Researcher: An arginine projects from a helix in the middle of this site on RecF, a DNA replication and repair protein from Pseudoalteromonas atlantica. The binder is a nanobody, numbered sequentially along its chain rather than by an antibody scheme.

The target sequence is: MKLDSVQIRNLRNLQHVTFKPSHGVNFILGINGSGKSSILEAIHYLGFGRSFRTSKHKNVIQNEQESFTVFCECLEDSTTQRLGLSRSINDTVSVSINGIKGNKVSDLVSLLPVQIFTPQSSDILLGAPKLRRKYIDWCLFHVEHSFLTCSNAYSRLLKHNNALCRKQQVGYANPQRVYWTDLLAQYGSELTEFRNAMMTRLIPLITSNLAQFLPEFCVEISYYRGWEKGLELNEALTKSADRDYKNGYISVGPHKADVRFKISGKPAQEVLSRGQLRMLVAALQLATTQCLMSYTQKTCIFLLDDVGAELDAAKREVFIDRLLESNTQLFVTAIEEHQLEFIDKYQNKKMFHVEHGQVREES

The starting nanobody is: EVQLVESGGGLVQPGRSLTLSCAASGFYFHEYDYTWYRQAPGKQRELVAFIYGDSTLLADSVKGRFTISRDNAKNSIYLQMNSLRPEDTALYYCAAETWYWEVGEFSTDYWGQGTQVTVSS

A model of the two together, with the target as the first chain:
């Protein structure tokens, strides 16, 4: 779905903001502190059910207000959808889909695939394996309808099995532990099959994008499933059991998986400069956008925060062009208009100016 | 403040049914997944059932006898317990867990105080 209108109430410095974005590219200009990132945060909240800036919902609610609200109208196949989310200071959330309340946040989030590129996006490569697992799992969530159920079951079973390990650590054995470990292995194997299939789809797309963004490097991409090669997961769990009981947690499985990027046998993060790492991340996020379009025909909403600070003008233009070719609706923030001199070539565009939490469309 | 309140426990004869409910207040009911646990005297707490999306997972000992459901309008989770047996005697707990689409991105945030189920003739 592409956004036709957005209404934001009581979100940070945005008291009441309404604007009608282009289905193509939307440029949001303003100085730091004007509210431009808060507009991206509102759209992000519709697509994730949470903020990319804070884990604390009270920090998102405008001072002296009891809640914030984000509402949008979306176009899908000539049918208008009306989507809303409100979150209160007392943690109450309300989701509305076409005027019907009582929906799960996951119901809303599944309708609006959102991706964000920020100055911190290089953390996908520099950070812990969890961030690379999130990268794969975002694509699976939107492409594979059975993924959500499987990932929930695995996570629940993992938490339960970790609790059993901690009780064993203090000498309290559960006679049903084999039953729970076998269920963990069953869902963990299914989850791993989903991820292997997704990596098979993504690697060719990433490789193709890297030929354009980093042509001087041959990046080797591999998936580590989270346990020893040649074992079934139940065998690996049995083999690690004594260590897991001693340490109080399950040490093998898809929750220990990683995506590895190597150049000439070395980790890519040890070879690439900061600017080159941002290009690798851009190639990764373009690949998930391409995969989403290819398998679901869904429109991705793509948020580019502070694009002028981290990408040179030529790479910035190529990235935007490739996203638009993948049926993407773009929202791009920048401080100054001269950072966007290439924008005159886009016919389907809008410019917005943000000052003191107010949004004005440039005519 | 977030609270979970279980109800519907009691003393019942073998073969009878009970419906447990877990009422949630003061938090994001819609963003949590819910799990029933039980703990018999002198035994470990065990998972009984959880509900997520259109799917449920039930402990082997209760399959075919118990079902879990939710009512979003009442912010409530139910455990329907049919064909009760003496080994089902336990203190039953409801738990609220924050879960996101990413694997391993959840925590058990809240626990109820429990409701006693006693099955005896």
């Amino acid at each position: 779905m592409k956004l036709d209108s957005v209404q934001i109430r009581n979100l940070r410095n945005l008291q009441h903001v309404t604007f009608k974005p282009s289905h193509g590219v939307n440029f949001i200009l303003g100085i730091n502190g004007s509210g431009k990132s808060s507009i991206l945060e509102a759209i992000h909240y519709l697509g994730f059910g949470r903020s990319f800036r804070t884990s604390k919902h009270k920090n998102v609610i405008q001072n002296e207000q009891e809640s914030f609200t984000v509402f949008c109208e979306c176009l899908e196949d000539s049918t208008t959808q009306r989507l809303g989310l409100s979150r209160s200071i007392n943690d109450t959330v309300s989701v509305s889909i076409n005027g019907i309340k009582g929906n799960k946040v996951s119901d809303l989030v599944s309708l609006l695939p959102v991706q964000i590129f920020t100055p911190q996006s290089s953390d996908i490569l520099l950070g812990a394996p969890k961030l690379r697992r999130k990268y794969i799992d975002w694509c699976l969530f939107h492409v594979e309808h059975s993924f959500l159920t499987c990932s929930n079951a695995y996570s629940r079973l993992l938490k339960h099995n970790n609790a059993l390990c901690r009780k064993q650590q203090v000498g309290y054995a559960n006679p049903q532990r084999v039953y729970w470990t076998d269920l963990l292995a069953q869902y963990g194997s299914e989850l791993t099959e989903f991820r292997n299939a997704m990596m098979t789809r993504l690697i060719p797309l990433i490789t193709s994008n890297l030929a354009q963004f980093l042509p001087e490097f041959c990046v080797e991409i591999s998936y580590y499933r989270g346990w020893e090669k040649g074992l079934e997961l139940n065998e690996a769990l049995t083999k690690s059991a004594d260590r897991d009981y001693k340490n109080g947690y399950i040490s093998v499985g898809p929750h220990k998986a990683d995506v590895r990027f190597k150049i000439s046998g070395k980790p890519a993060q040890e070879v690439l400069s900061r600017g080159q790492l941002r290009m690798l991340v851009a190639a990764l996020q373009l690949a998930t956008t391409q995969c989403l379009m290819s398998y679901t025909q869904k429109t991705c909403i793509f948020l580019l925060d502070d694009v002028g600070a981290e990408l040179d003008a030529a790479k910035r233009e190529v990235f935007i062009d490739r996203l638009l070719e993948s049926n993407t609706q773009l929202f791009v923030t920048a401080i100054e208009e001269h950072q966007l001199e290439f924008i005159d070539k886009y016919q389907n565009k809008k410019m917005f100016h943000v000052e003191h939490g107010q949004v004005r469309e440039e005519s | 403040e977030v609270q979970l309140v279980e109800s519907g426990g009691g003393l019942v004869q073998p073969g009878r049914s009970l419906t447990l409910s877990c009422a949630a207040s003061g938090f994001y009911f819609h963003e949590y997944d819910y799990t029933w646990y039980r703990q018999a005297p002198g035994k470990q707490r065990e998972l009984v059932a959880f509900i997520y999306g259109d799917s449920t997972l039930l402990a082997d000992s209760v399959k075919g006898r118990f079902t879990i459901s939710r009512d979003n309008a009442k912010n409530s989770i139910y455990l329907q317990m049919n064909s009760l047996r003496p080994e089902d005697t336990a203190l039953y707990y409801c738990a609220a867990e924050t879960w996101y689409w990413e694997v391993g991105e959840f925590s058990t945030d809240y626990w109820g105080q429990g409701t006693q189920v006693t099955v005896s003739s």

Modeller: That arginine is the target's R156. Every complex discussed here is a model, and every outcome is a prediction rather than a measurement.

Researcher: What do H30F in CDR1 and T108W in CDR3 do to the starting design?

Modeller: The predicted effect is negative. Neither the start nor this variant is placed reliably on the target, so contacts cannot explain the result. The start remains the current lead.

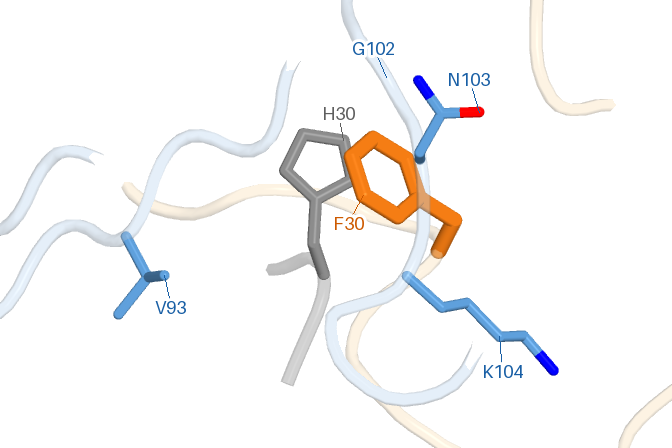
H30F is shown with target V93, G102, N103 and K104, with the old side chain gray, the new one orange and target residues blue. Here and below, any dashes link polar atoms that lie close in one sampled model; the text follows the consensus of the predictions, so the two can differ.

Researcher: And T35W in CDR1 with F106T in CDR3?

Modeller: That pair is computed to be neutral. The binder's W35 lies against target R156, as aromatic rings often do with arginine, while its T106 finds no consistent partner. The contact brings no net gain, and neither substitution is kept.

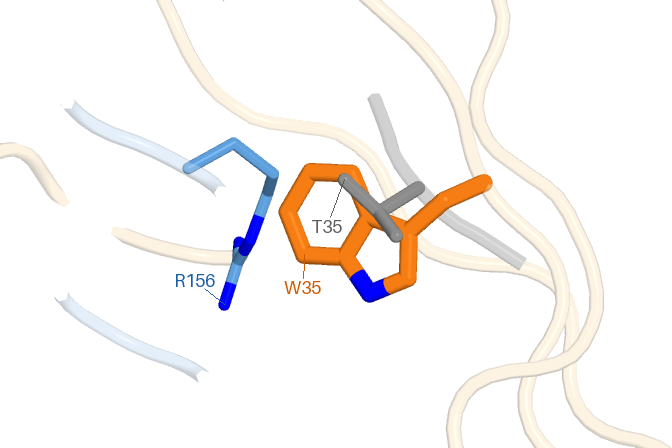
T35W is shown with target R156.

Researcher: What about H30L with F106V?

Modeller: The predicted effect is strongly positive, and this becomes the current lead. The nanobody now has a defined position. Its L30 rests on G102 in a target loop, and its V106 sits against helical S155, R156 and K159. Aliphatic side chains plausibly suit both the exposed backbone at a glycine and the carbon stems of arginine and lysine. Since the substitutions arrive together, neither can take the credit alone.

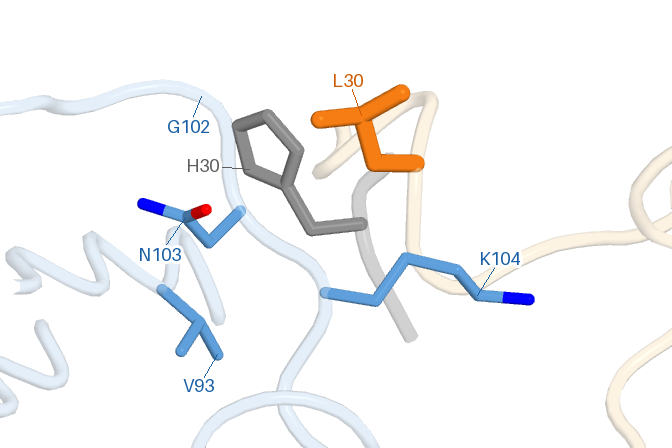
H30L is shown with target V93, G102, N103 and K104.

Researcher: From that lead, what happens with L30H plus A59R in CDR2?

Modeller: It is computed to be highly unfavorable. In the lead, binder L30 touches target G102 and binder A59 touches target W180, but the variant has no dependable placement. Histidine is more polar than leucine and arginine far larger than alanine, so either could be responsible.

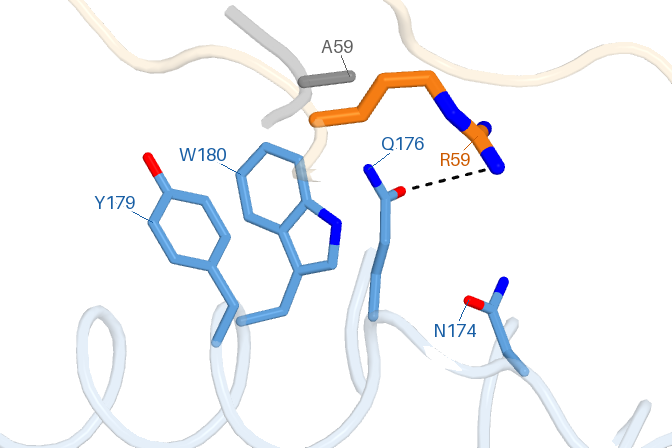
A59R is shown with target N174, Q176, Y179 and W180.

Researcher: Suppose L30H is paired with L57S in CDR2?

Modeller: Again the predicted effect is strongly negative, and the binder's position becomes uncertain. Its L57 meets target L157 in the lead, a hydrophobic pairing that a small, polar serine would probably not sustain. That cost cannot be separated from the cost of L30H.

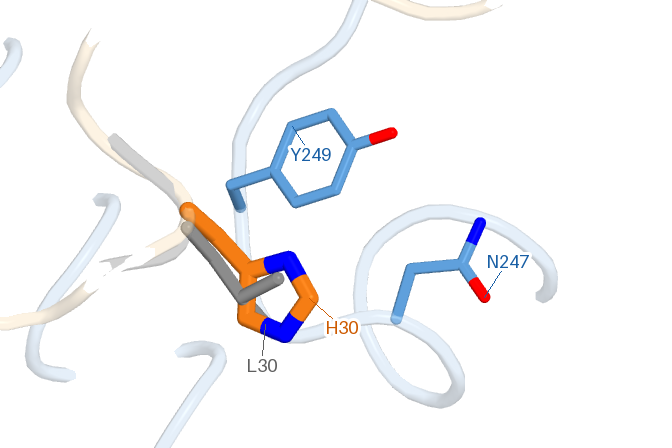
L30H is shown with target N247 and Y249, with the old binder overlaid on the new pose.

Researcher: And L30H with T108F?

Modeller: This too is computed to be highly unfavorable, so the lead stands. Phenylalanine lacks the hydroxyl of binder T108, a residue that hydrogen-bonds to target K159, and no reliable complex emerges. All three variants containing L30H fare badly, which suggests that leucine matters there, although none changes it alone.

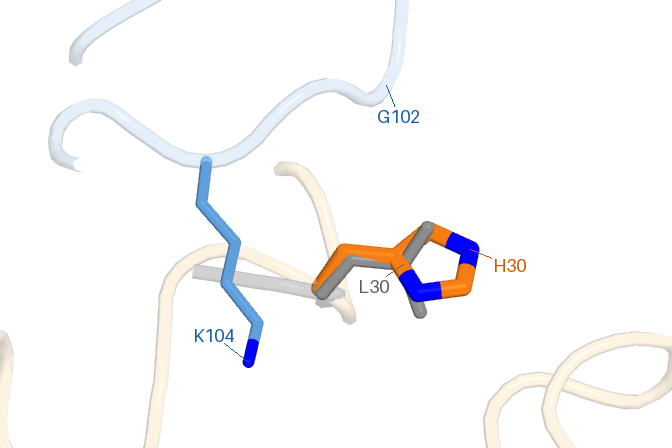
L30H is shown with target G102 and K104, with the old binder overlaid on the new pose.

Researcher: Within CDR3, what do W99M and G104K do?

Modeller: They have a large negative predicted effect and are dropped. In the lead, binder W99 covers target L148, S151, N152 and S155, and both it and the backbone of binder G104 hydrogen-bond to S155. The variant settles into no clear position. Methionine may lack the flat surface needed against this helix, or lysine may disturb a loop shape that glycine allows.

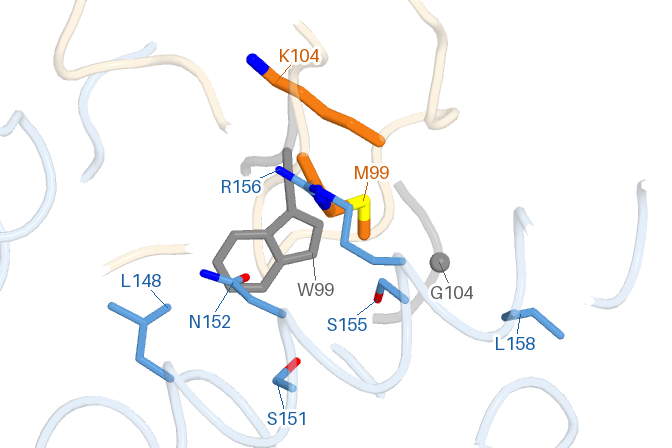
W99M and G104K are shown with target L148, S151, N152, S155, R156 and L158.

Researcher: How about Y28T in CDR1 with W99F?

Modeller: The pair is computed to be favorable, giving a new current lead. Binder Y28 touches target V93 and hydrogen-bonds to the backbone of N103, whereas T28 bonds to the backbone of V93 itself. Binder F99 covers the same helical residues as tryptophan without the bond to S155. That suggests the ring's packing matters more than that bond, though the gain could come from either substitution.

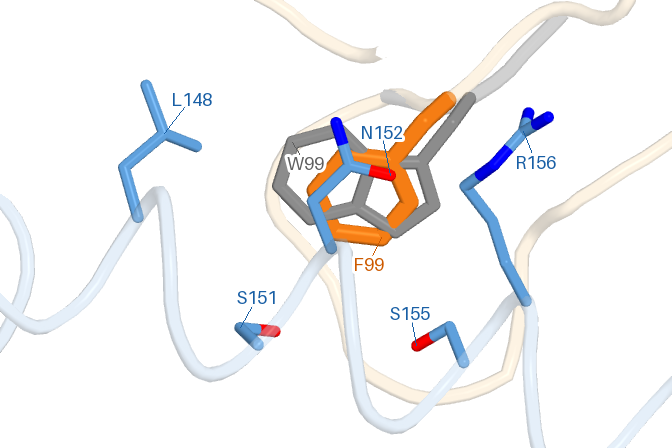
W99F is shown with target L148, S151, N152, S155 and R156.

Researcher: What does Y34K in CDR1 do on its own?

Modeller: Its predicted effect is negative, so tyrosine stays. Binder Y34 has no stable target contact, while K34 hydrogen-bonds through its backbone to target R156. Contacts shift elsewhere too: binder Y52 gains a bond to target Y187, but binder E31 and S61 lose theirs to the target's V105 backbone and Q176. Tyrosine may support the loop's shape, or a positive charge may sit poorly near R156.

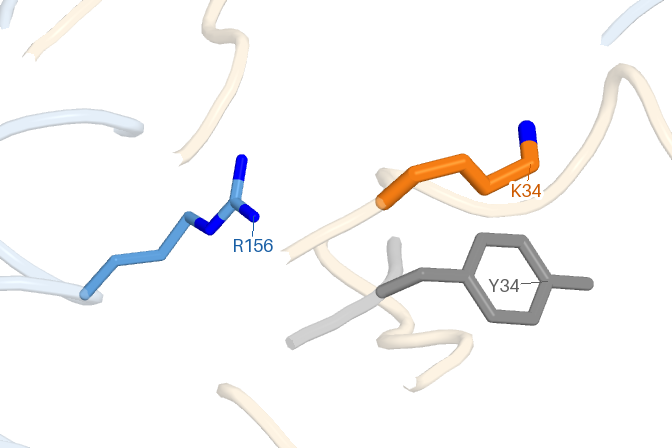
Y34K is shown with target R156.

Researcher: And F50Q in CDR2?

Modeller: That is computed to be strongly unfavorable and is not kept. Binder F50 lies against target R156 and L157. With glutamine, the nanobody docks differently, and Q50 touches target G127 and A128, hydrogen-bonding to the latter's backbone. The ring seems to help anchor the binder on the central helix.

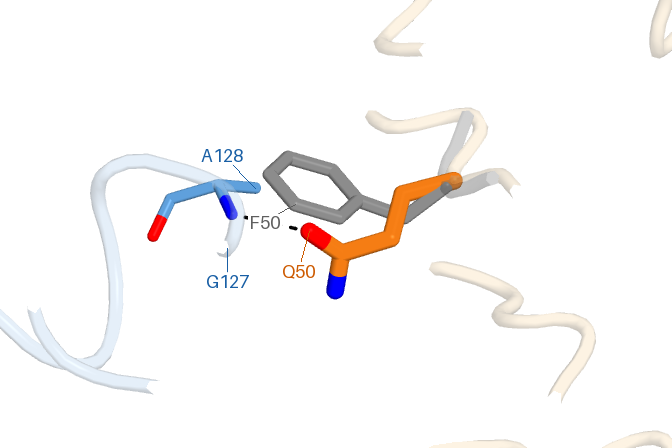
F50Q is shown with target G127 and A128, with the old binder overlaid on the new pose.

Researcher: What comes of V103T in CDR3?

Modeller: The predicted effect is positive, and this variant becomes the current lead. Binder V103 contacts target Y154 and L191, whereas T103 rests against target K134, which loses its salt bridge to binder E102. Threonine keeps valine's branched shape but carries a hydroxyl, which may suit a more polar setting. The contacts alone do not clearly explain the gain.

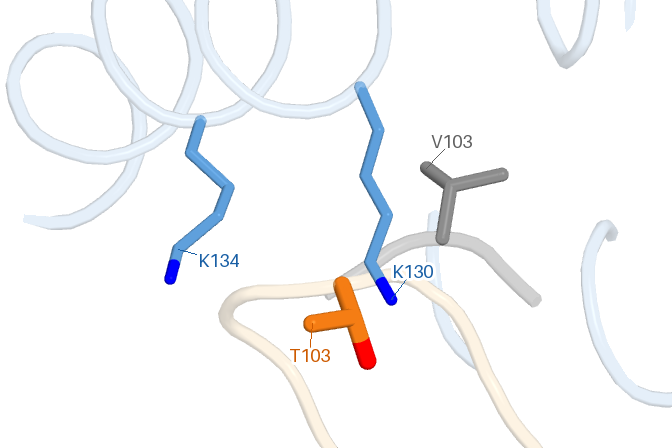
V103T is shown with target K130 and K134, with the old binder overlaid on the new pose.

Researcher: What if F50Q is combined with F99Y?

Modeller: The combination is computed to be highly unfavorable, leaving the lead unchanged. Binder Q50 still touches target R156 but no longer L157. Binder Y99 keeps the ring's contacts and adds a hydrogen bond to target S151, while binder D33 loses its bond to target N152. F50Q is the likelier cause, given its effect alone, so tyrosine's own contribution is unresolved.

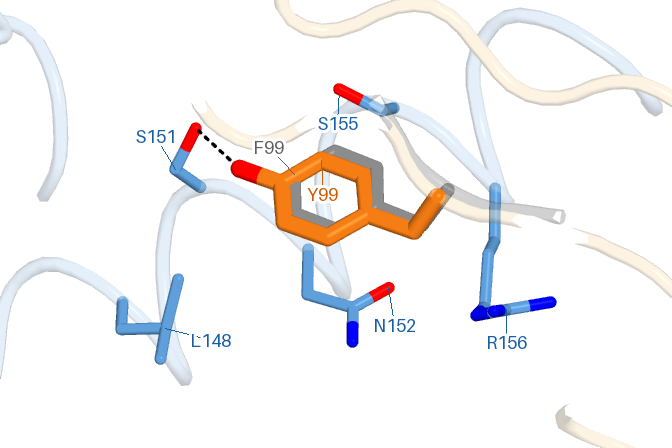
F99Y is shown with target L148, S151, N152, S155 and R156.

Researcher: How do S55T and A59H, both in CDR2, fare?

Modeller: Their predicted effect is strongly negative, and neither is retained. Binder position 55 only grazes the target with either side chain. Binder H59 keeps alanine's contact with target W180 and adds a hydrogen bond to Q176, but framework residues Q44 and R45 lose contacts with target Y172 and K167. A bulkier residue at 59 may displace that edge of the binder. This would fit A59R too, though neither substitution is isolated.

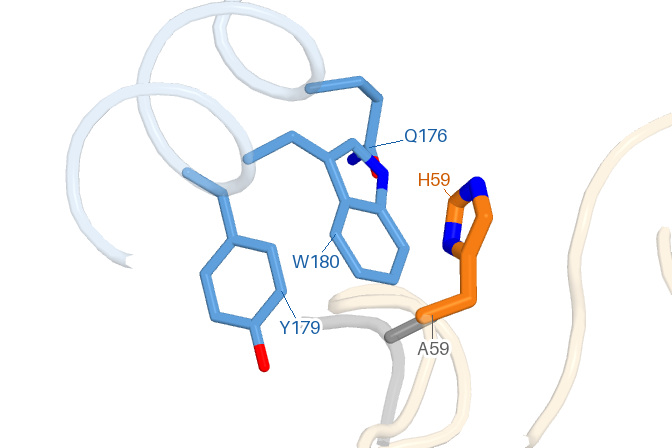
A59H is shown with target Q176, Y179 and W180.

Researcher: What about Y52G in CDR2?

Modeller: The predicted effect is about neutral, and the lead keeps its tyrosine. Binder Y52 lies across target N152, A153 and R156, whereas glycine only brushes N152. Target R156 also loses its salt bridge with binder D33 but gains a hydrogen bond with binder Y37, which may partly compensate. A side chain can look well packed and still be dispensable.

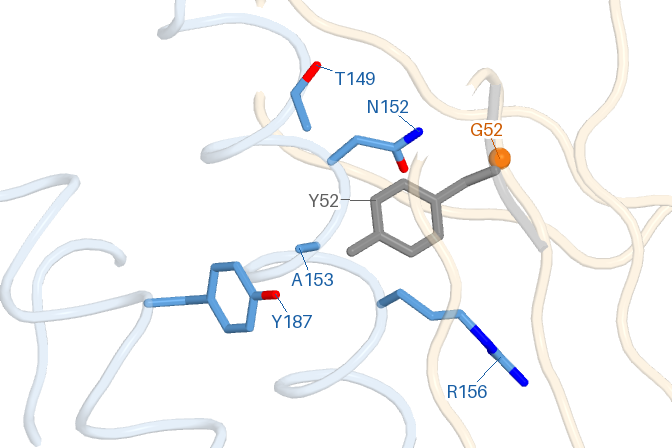
Y52G is shown with target T149, N152, A153, R156 and Y187.

Researcher: Which design ranks best overall?

Modeller: The one carrying Y28T, H30L, W99F, V103T and F106V. It is computed to be far more favorable than the start, with a confidently modelled interface.

Its sequence is: EVQLVESGGGLVQPGRSLTLSCAASGFTFLEYDYTWYRQAPGKQRELVAFIYGDSTLLADSVKGRFTISRDNAKNSIYLQMNSLRPEDTALYYCAAETFYWETGEVSTDYWGQGTQVTVSS

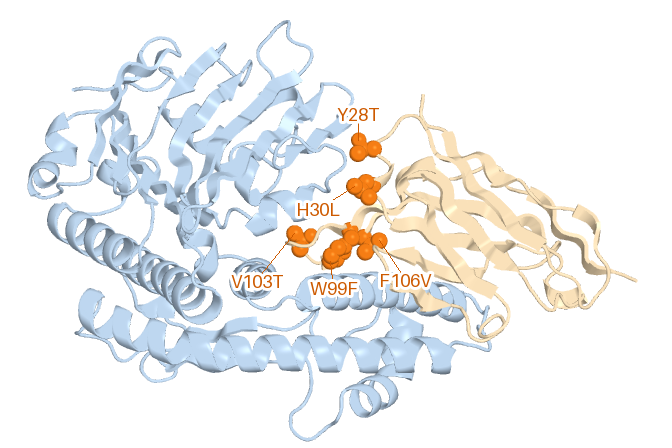
The whole final complex is shown with the target pale blue, the binder pale orange and the side chains that differ from the start as orange spheres.

Researcher: So what does this target want from a binder?

Modeller: The predictions favor nonpolar packing along the helix bearing R156, with aromatic rings at binder positions 50 and 99, leucine at 57 and valine at 106. The evidence is most direct for F50. They also favor threonine over valine at 103 and, from paired substitutions, leucine at 30 and possibly threonine at 28.

In the modelled interface, binder D33 and E97 form salt bridges with target R156, and binder E102 and E105 pair with target R50 and K130. Binder W101 covers a hydrophobic patch of target V109, W138, F141 and L148. No variant tests these binder positions.

The predictions argue against glutamine at 50 and lysine at 34. With less certainty, they favor avoiding histidine at 30, bulky side chains at 59, and the combined loss of the ring at 99 and the glycine at 104.